Interviewer: A tryptophan, with its broad aromatic ring, sits in a loop at the site we are considering. It belongs to a response regulator transcription factor from Eubacteriales, and the binder is a 69-residue helical minibinder.

The target sequence, possibly a single domain, is MLFHPEKENPALHCSDLFLDTKKHVCQVNDTPISLTPTEFSILQILLENKGNVISGEALFHKIRKDEYYTKSSNTITVHIRRLREKLNDTLEHPKYIQTIWGVGYKIDEP

The starting binder is SLSRAEYIAMLKRLIRRLKRRVRTEGKSDDEIIAAMRRAASPRELRRATRIMEEGGIDDAEFRETLRAA

A model of the two together, with the target as the first chain:
Amino acid sequence: MLFHPEKENPALHCSDLFLDTKKHVCQVNDTPISLTPTEFSILQILLENKGNVISGEALFHKIRKDEYYTKSSNTITVHIRRLREKLNDTLEHPKYIQTIWGVGYKIDEP
Amino acid sequence: SLSRAEYIAMLKRLIRRLKRRVRTEGKSDDEIIAAMRRAASPRELRRATRIMEEGGIDDAEFRETLRAA
Repeated sequence: MLFHPEKENPALHCSDLFLDTKKHVCQVNDTPISLTPTEFSILQILLENKGNVISGEALFHKIRKDEYYTKSSNTITVHIRRLREKLNDTLEHPKYIQTIWGVGYKIDEP
Repeated sequence: SLSRAEYIAMLKRLIRRLKRRVRTEGKSDDEIIAAMRRAASPRELRRATRIMEEGGIDDAEFRETLRAA
């Protein structure tokens, strides 16, 4: 059964990508996708801010907002790459996650 | 697979090429980045993105590389 985004918690989607934050479920075209907690958090932030560019620093801060941290940038880039792979997304012709170099990342509606 | 330093060097070369196409005097980093993105071809934009992702280079490190280029 597909989850019901509007009734149970804020539903986040982009085309056939769906994220249920209460049940902690990610699906692409009704196929469950296994994400790490960090990957899920990144995807949630980008979907909550569709159309807006979010910097790697801002993503890291939102995920680890209770701690000063000086070595984070490589981690976000690695997580984005892994997330793209799991979503069967591509860097060159992104279906979901766009990299706006020098600025950050975003998800747009097609 | 290339090292992080090799990816930084690749990015620096691409930035230098793009910077030569724009005026940088009196501009902030944001203004230079925007001008470079307007001057870049779609292929160059994709190549910059690939270098950054494969090299683990985020936007802050991009800006450091921009200043060093």

How are edits judged?

Designer: Each mutant is compared with the incumbent, the best design so far. Structures and binding effects alike are computed, not measured. Edited positions always belong to the binder, and the residues they touch belong to the target. The starting design has no reliable placement on the target, so its contacts are unknown.

Interviewer: Take A48K/E53I in helix 3 with E61D in helix 4. True or false: this mutant would outperform the incumbent.

Designer: False, it is predicted to underperform. Its placement is uncertain too, so no contact explains the drop.

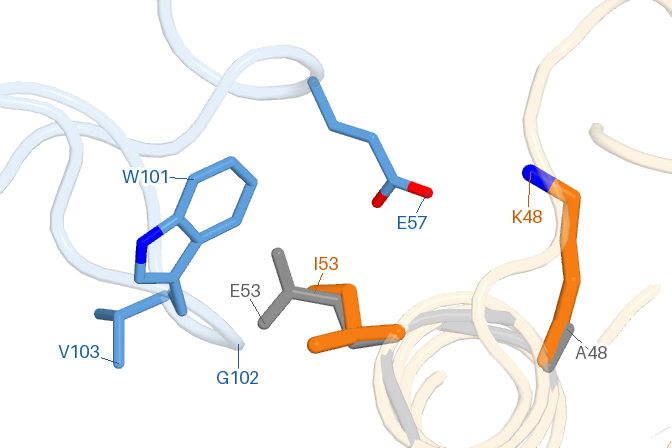
A48K/E53I near target W101, G102 and V103, with the earlier binder laid onto the mutant's pose; old side chains are gray, new ones orange and target residues blue. Here and below, any dashes link polar atoms that lie close in one sampled model; some don't hold up in repeat predictions, and the text doesn't count them.

Interviewer: True or false: R4I, in helix 1, strengthens binding.

Designer: False; predicted binding is essentially unchanged. Trading this charge for a hydrophobic group leaves the docking unresolved.

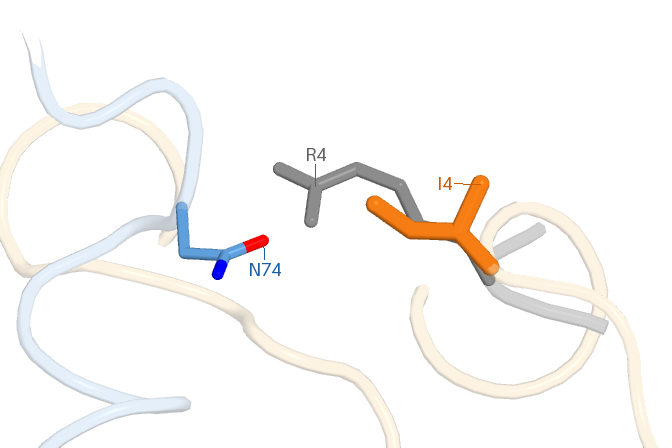
R4I with target N74.

Interviewer: Categorise I33Y/R37F in helix 2, with G56Y in a loop: affinity-enhancing, reducing or neutral?

Designer: Affinity-reducing, by the prediction. The added aromatic rings yield no dependable pose, and their effects cannot be separated.

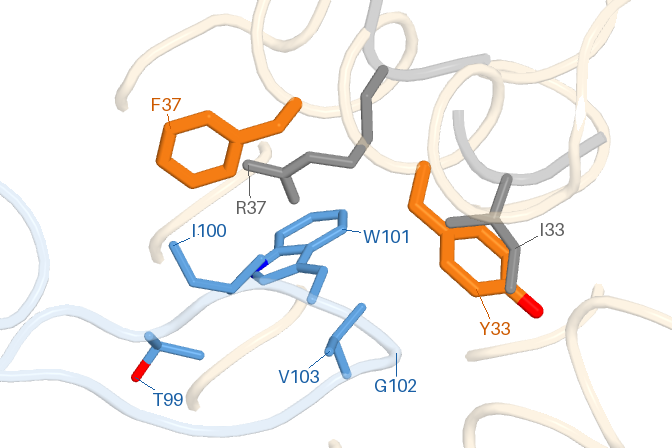
I33Y/R37F with target residues T99 through V103.

Interviewer: What does I57F, in the loop after helix 3, do to the strength of the complex?

Designer: It weakens it in the model. The side chain grows but stays hydrophobic, and without a trustworthy pose the cause is unclear.

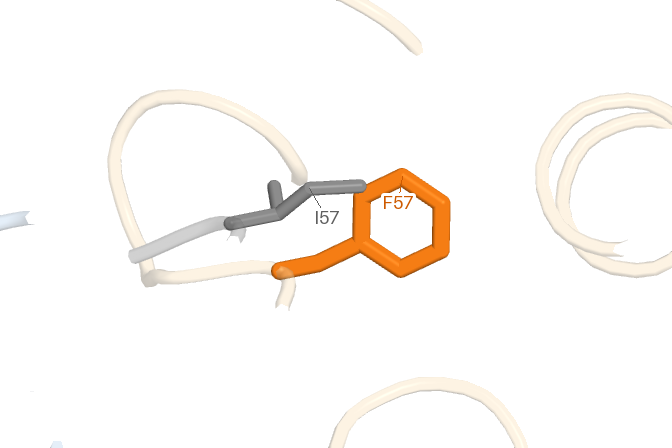
I57F, with no target residue close enough to be drawn.

Interviewer: If the incumbent acquires R50I, in helix 3, which way would binding move?

Designer: Probably nowhere; the prediction stays flat. With the binder still unplaced, that says little about what the arginine could offer.

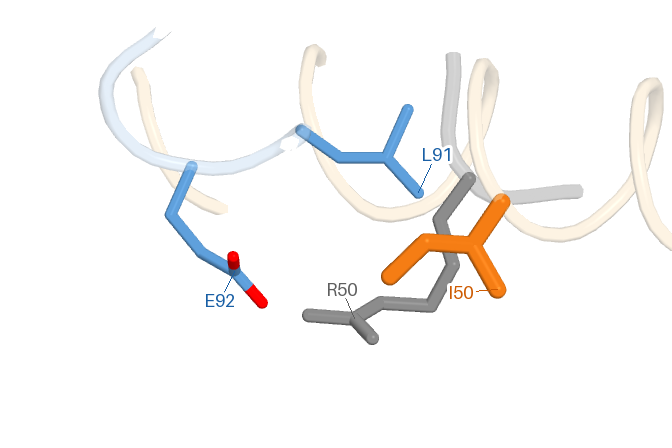
R50I with target L91 and E92.

Interviewer: True or false: I33T/M52I/G56A, spanning helix 2, helix 3 and the following loop, would beat the incumbent.

Designer: False, the two are predicted to tie. Neither settles on the target, so the starting design stays.

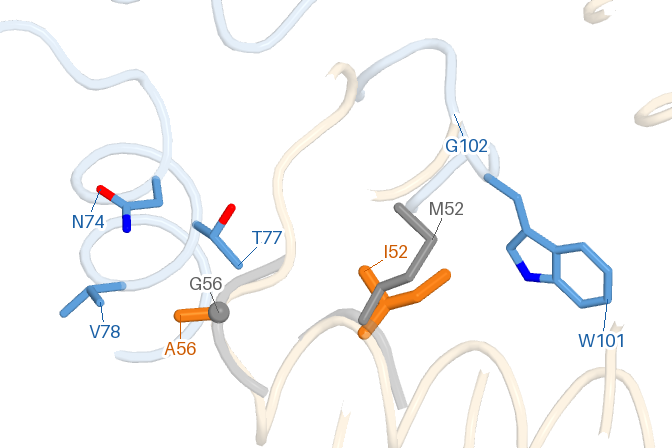
M52I/G56A near target T77, V78 and W101.

Interviewer: True or false: R37M in helix 2, with E61Y/F62Y in helix 4, strengthens binding.

Designer: False; computed binding gets weaker. Again there are no reliable contacts to account for it.

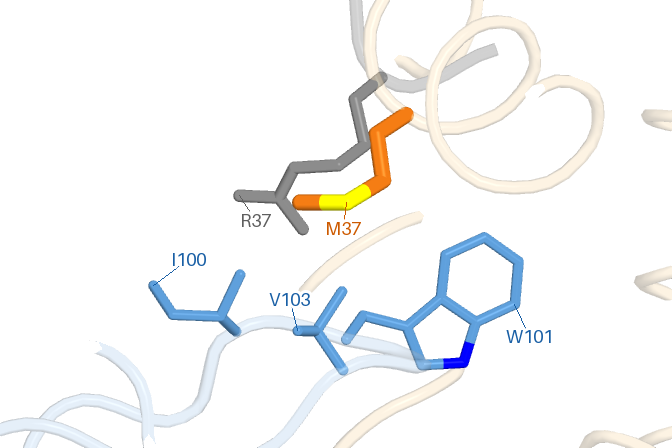
R37M with target I100, W101 and V103.

Interviewer: How would you categorise L18F in helix 1, with R46K/A48L in helix 3?

Designer: Strongly affinity-enhancing in the prediction, and this mutant becomes the incumbent. The binder now has a credible pose. L48 packs against the target's tryptophan, W101, while K46 grazes L91 and E92, and F18 makes no consistent target contact. Leucine plausibly covers the ring better than alanine can, and phenylalanine might act within the binder's fold, but the edits arrive together, so none can take the credit alone.

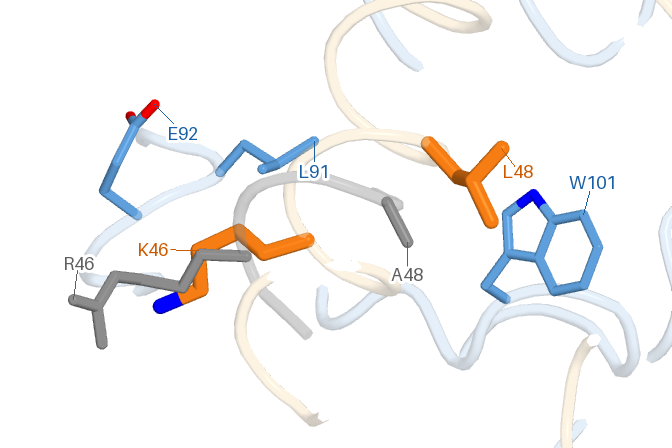
R46K/A48L with target L91, E92 and W101.

Interviewer: T49, in helix 3, rests against target L91 and T99. What does T49A do to the complex?

Designer: It strengthens it, according to the model, and is carried forward. A49 touches L91 and W101, and binder K46 now packs against L91 as well. Alanine is smaller and suits a helix better than threonine, so it may let helix 3 sit more snugly.

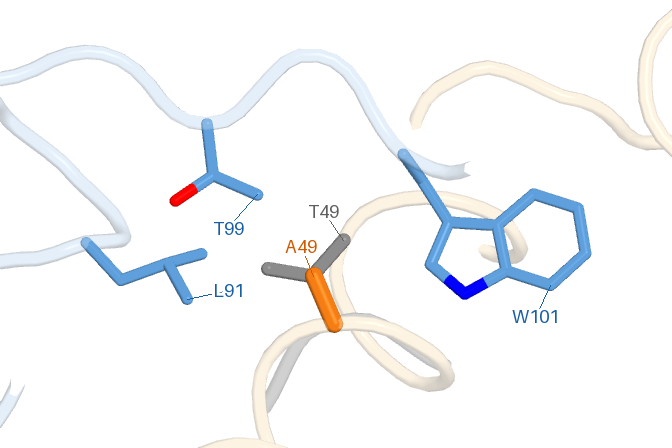
T49A with target L91, T99 and W101.

Interviewer: R37, in helix 2, hydrogen-bonds to the backbone of W101 and lies against W101, G102 and V103. E53, in helix 3, has a salt bridge with R84, a backbone hydrogen bond to R81 and packing with L91. Loop residue I57 brushes T77. Where would R37L/E53W/I57L move binding?

Designer: Sharply downward, the prediction says, and the pose is no longer reliable. Leucine cannot supply arginine's side-chain hydrogen bond, and tryptophan cannot pair charges with R84. Either loss could matter, though this mutant cannot distinguish them.

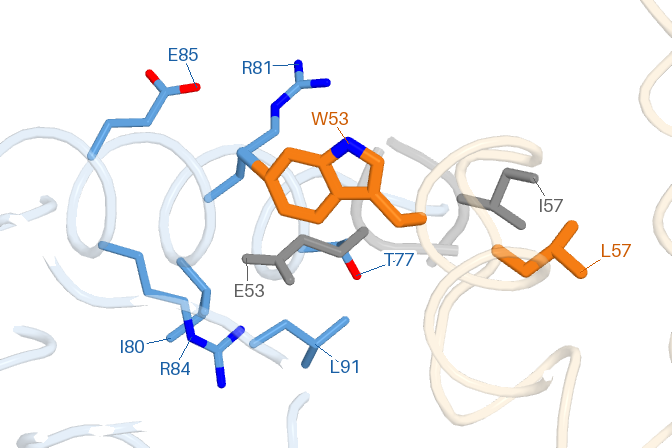
E53W/I57L near target T77, R81, R84 and L91.

Interviewer: M52, in helix 3, leans on W101, while E53 and I57 have the contacts just described. True or false: M52H/E53Q/I57S would outperform the incumbent.

Designer: False, it is predicted to underperform by a wide margin. H52 leaves W101 and only skims T77. Q53 packs against T77, R81 and L91 and hydrogen-bonds to R84, but the salt bridge is gone. S57 makes a backbone hydrogen bond to T77. Elsewhere, binder I33 loses its packing with W101, and K46 its packing with L91. The new polar contacts apparently cannot make up for the lost charge pair and hydrophobic cover.

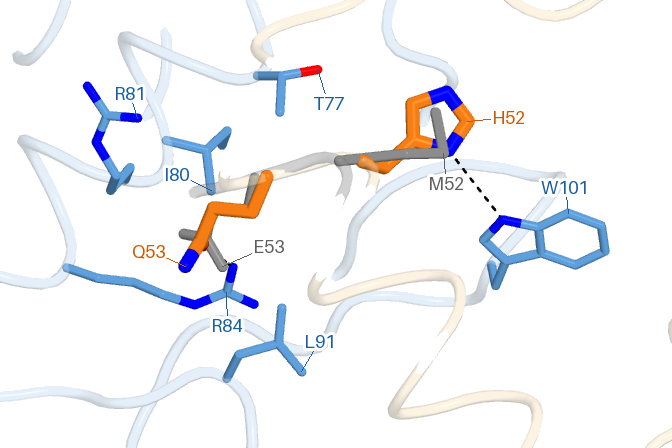
M52H/E53Q near target T77, R84, L91 and W101.

Interviewer: K46 packs against L91 and hydrogen-bonds to the backbone of E92, E53 pairs with R84, and loop residue D58 sits against T75. True or false: K46R/E53M/D58F strengthens binding.

Designer: False; predicted binding gets much weaker, and the placement becomes uncertain. The mutant sheds negative charge near the target's R81 and R84, which may be the problem. Position 53 is a recurring suspect, but so far it has always changed in company.

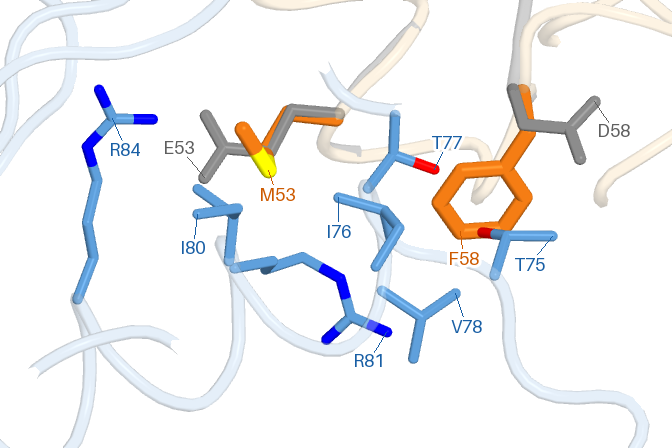
E53M/D58F near target T75, T77, R81 and R84, with the mutant laid onto the earlier design's pose.

Interviewer: R13, in helix 1, has no consistent partner on the target. Is R13E enhancing, reducing or neutral?

Designer: Affinity-neutral, as computed, so the incumbent stays. E13 has no lasting target contact either, which probably explains why even a charge reversal is tolerated.

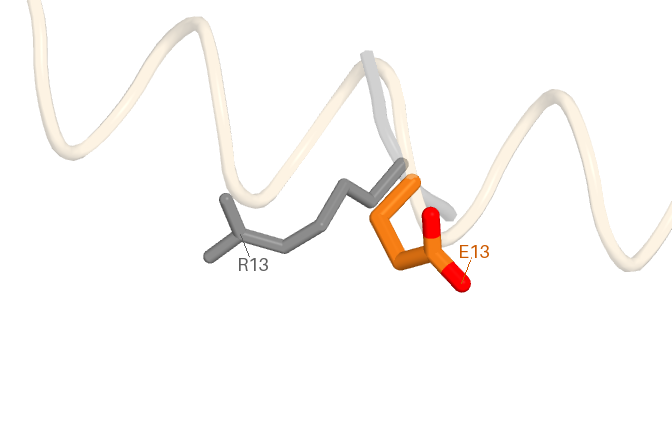
R13E, with no target residue near enough to be drawn.

Interviewer: M36, in helix 2, lies against W101. What does M36Q do to the complex?

Designer: It weakens the modelled complex. Q36 still touches W101, and binder E53 even gains packing with T77. Glutamine has a similar reach to methionine, but its polar amide is costly to shield from water. The likely lesson is that a contact can survive while its chemistry gets worse.

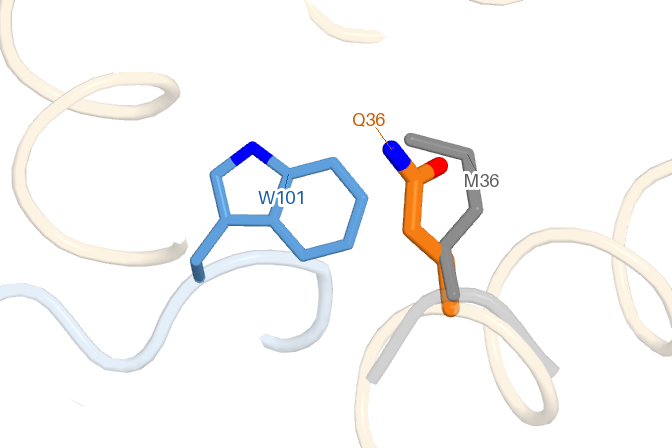
M36Q with target W101.

Interviewer: E53 has its salt bridge to R84 and its contacts with R81 and L91. If the incumbent acquires E53A alone, which way would binding move?

Designer: Far downward, by the prediction. A53 makes only glancing contact with T77, R81 and L91, the salt bridge disappears, and binder K46 no longer packs against L91. This isolates the position: glutamate seems to supply both the reach and the negative charge that R84 calls for. That fits the large losses in the mutants of this docked binder carrying tryptophan, glutamine or methionine there, although their other edits may contribute.

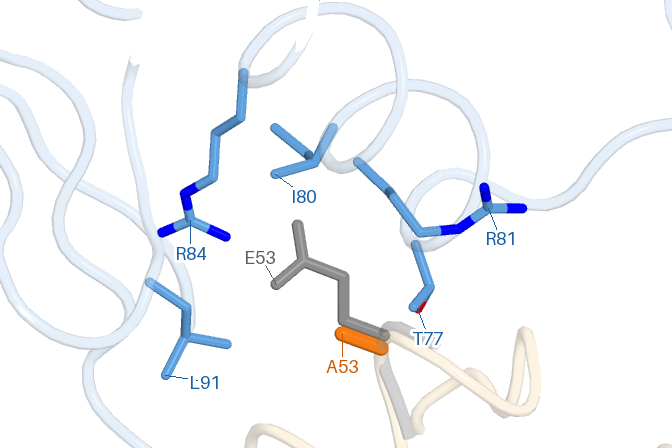
E53A with target T77, I80, R81, R84 and L91.

Interviewer: A49 touches L91 and W101. True or false: the A49V mutant would outperform the incumbent.

Designer: False, it is expected to underperform. V49 keeps those neighbours and adds T99, and binder E53 picks up T77, but both K46 and E53 lose their packing with L91. Valine and threonine both branch close to the backbone, and both fare worse than alanine. That suggests the extra bulk props helix 3 away from L91, whether it is polar or not.

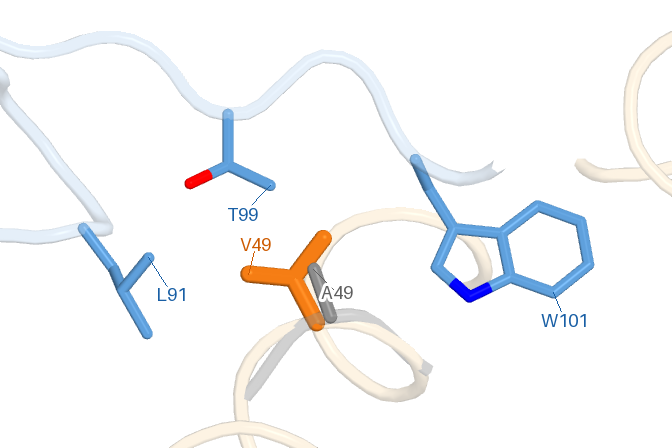
A49V with target L91, T99 and W101.

Interviewer: D59, in helix 4, has no steady contact with the target. True or false: D59M strengthens binding.

Designer: True, predicted binding improves, and the edit is kept. M59 packs against G102, next to the tryptophan. Glycine has no side chain, so a long, flexible, nonpolar residue can plausibly lie close along the backbone there, which a short, charged aspartate is poorly suited to do.

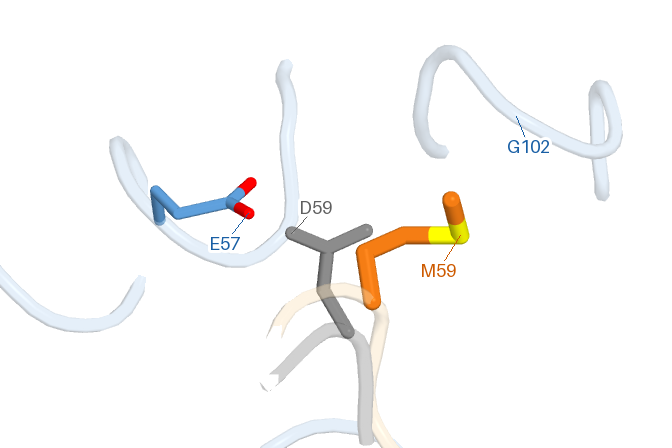
D59M with target E57 and G102.

Interviewer: Which design is best overall?

Designer: That last mutant, which carries L18F/R46K/A48L/T49A/D59M. It has a confidently modelled interface and is predicted to bind far better than the start.

Its sequence is SLSRAEYIAMLKRLIRRFKRRVRTEGKSDDEIIAAMRRAASPRELKRLARIMEEGGIDMAEFRETLRAA

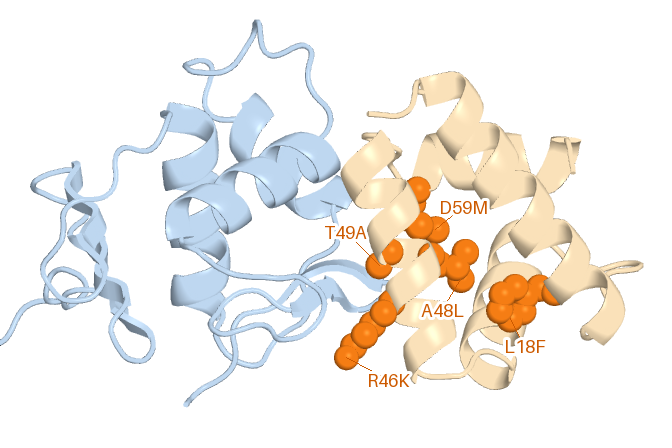
The whole final complex, with the target pale blue, the binder pale orange and side chains that differ from the start as orange spheres.

Interviewer: So what does this target want from a binder?

Designer: The predictions favor a hydrophobic cradle for target W101, built from binder I33, M36, L45, L48, M52 and F62. R37 joins it, lying along W101, G102 and V103 and hydrogen-bonding to the tryptophan's backbone, while M59 extends the nonpolar contact to G102.

They also favor complementary charge, above all glutamate at binder position 53 facing target R84. Binder K46 packs against target L91 and hydrogen-bonds to the backbone of E92, and R50 forms a salt bridge with E92. Binder loop residues G56, I57 and D58 meet target T75 and T77, partly through backbone hydrogen bonds. These supporting roles rest on the modelled structure, since no single edit tests them in a docked binder.

Beside target L91, the predictions favor a small alanine at binder position 49. They argue against branched side chains there, against a polar replacement for M36 next to the tryptophan, and most strongly against giving up the glutamate at 53.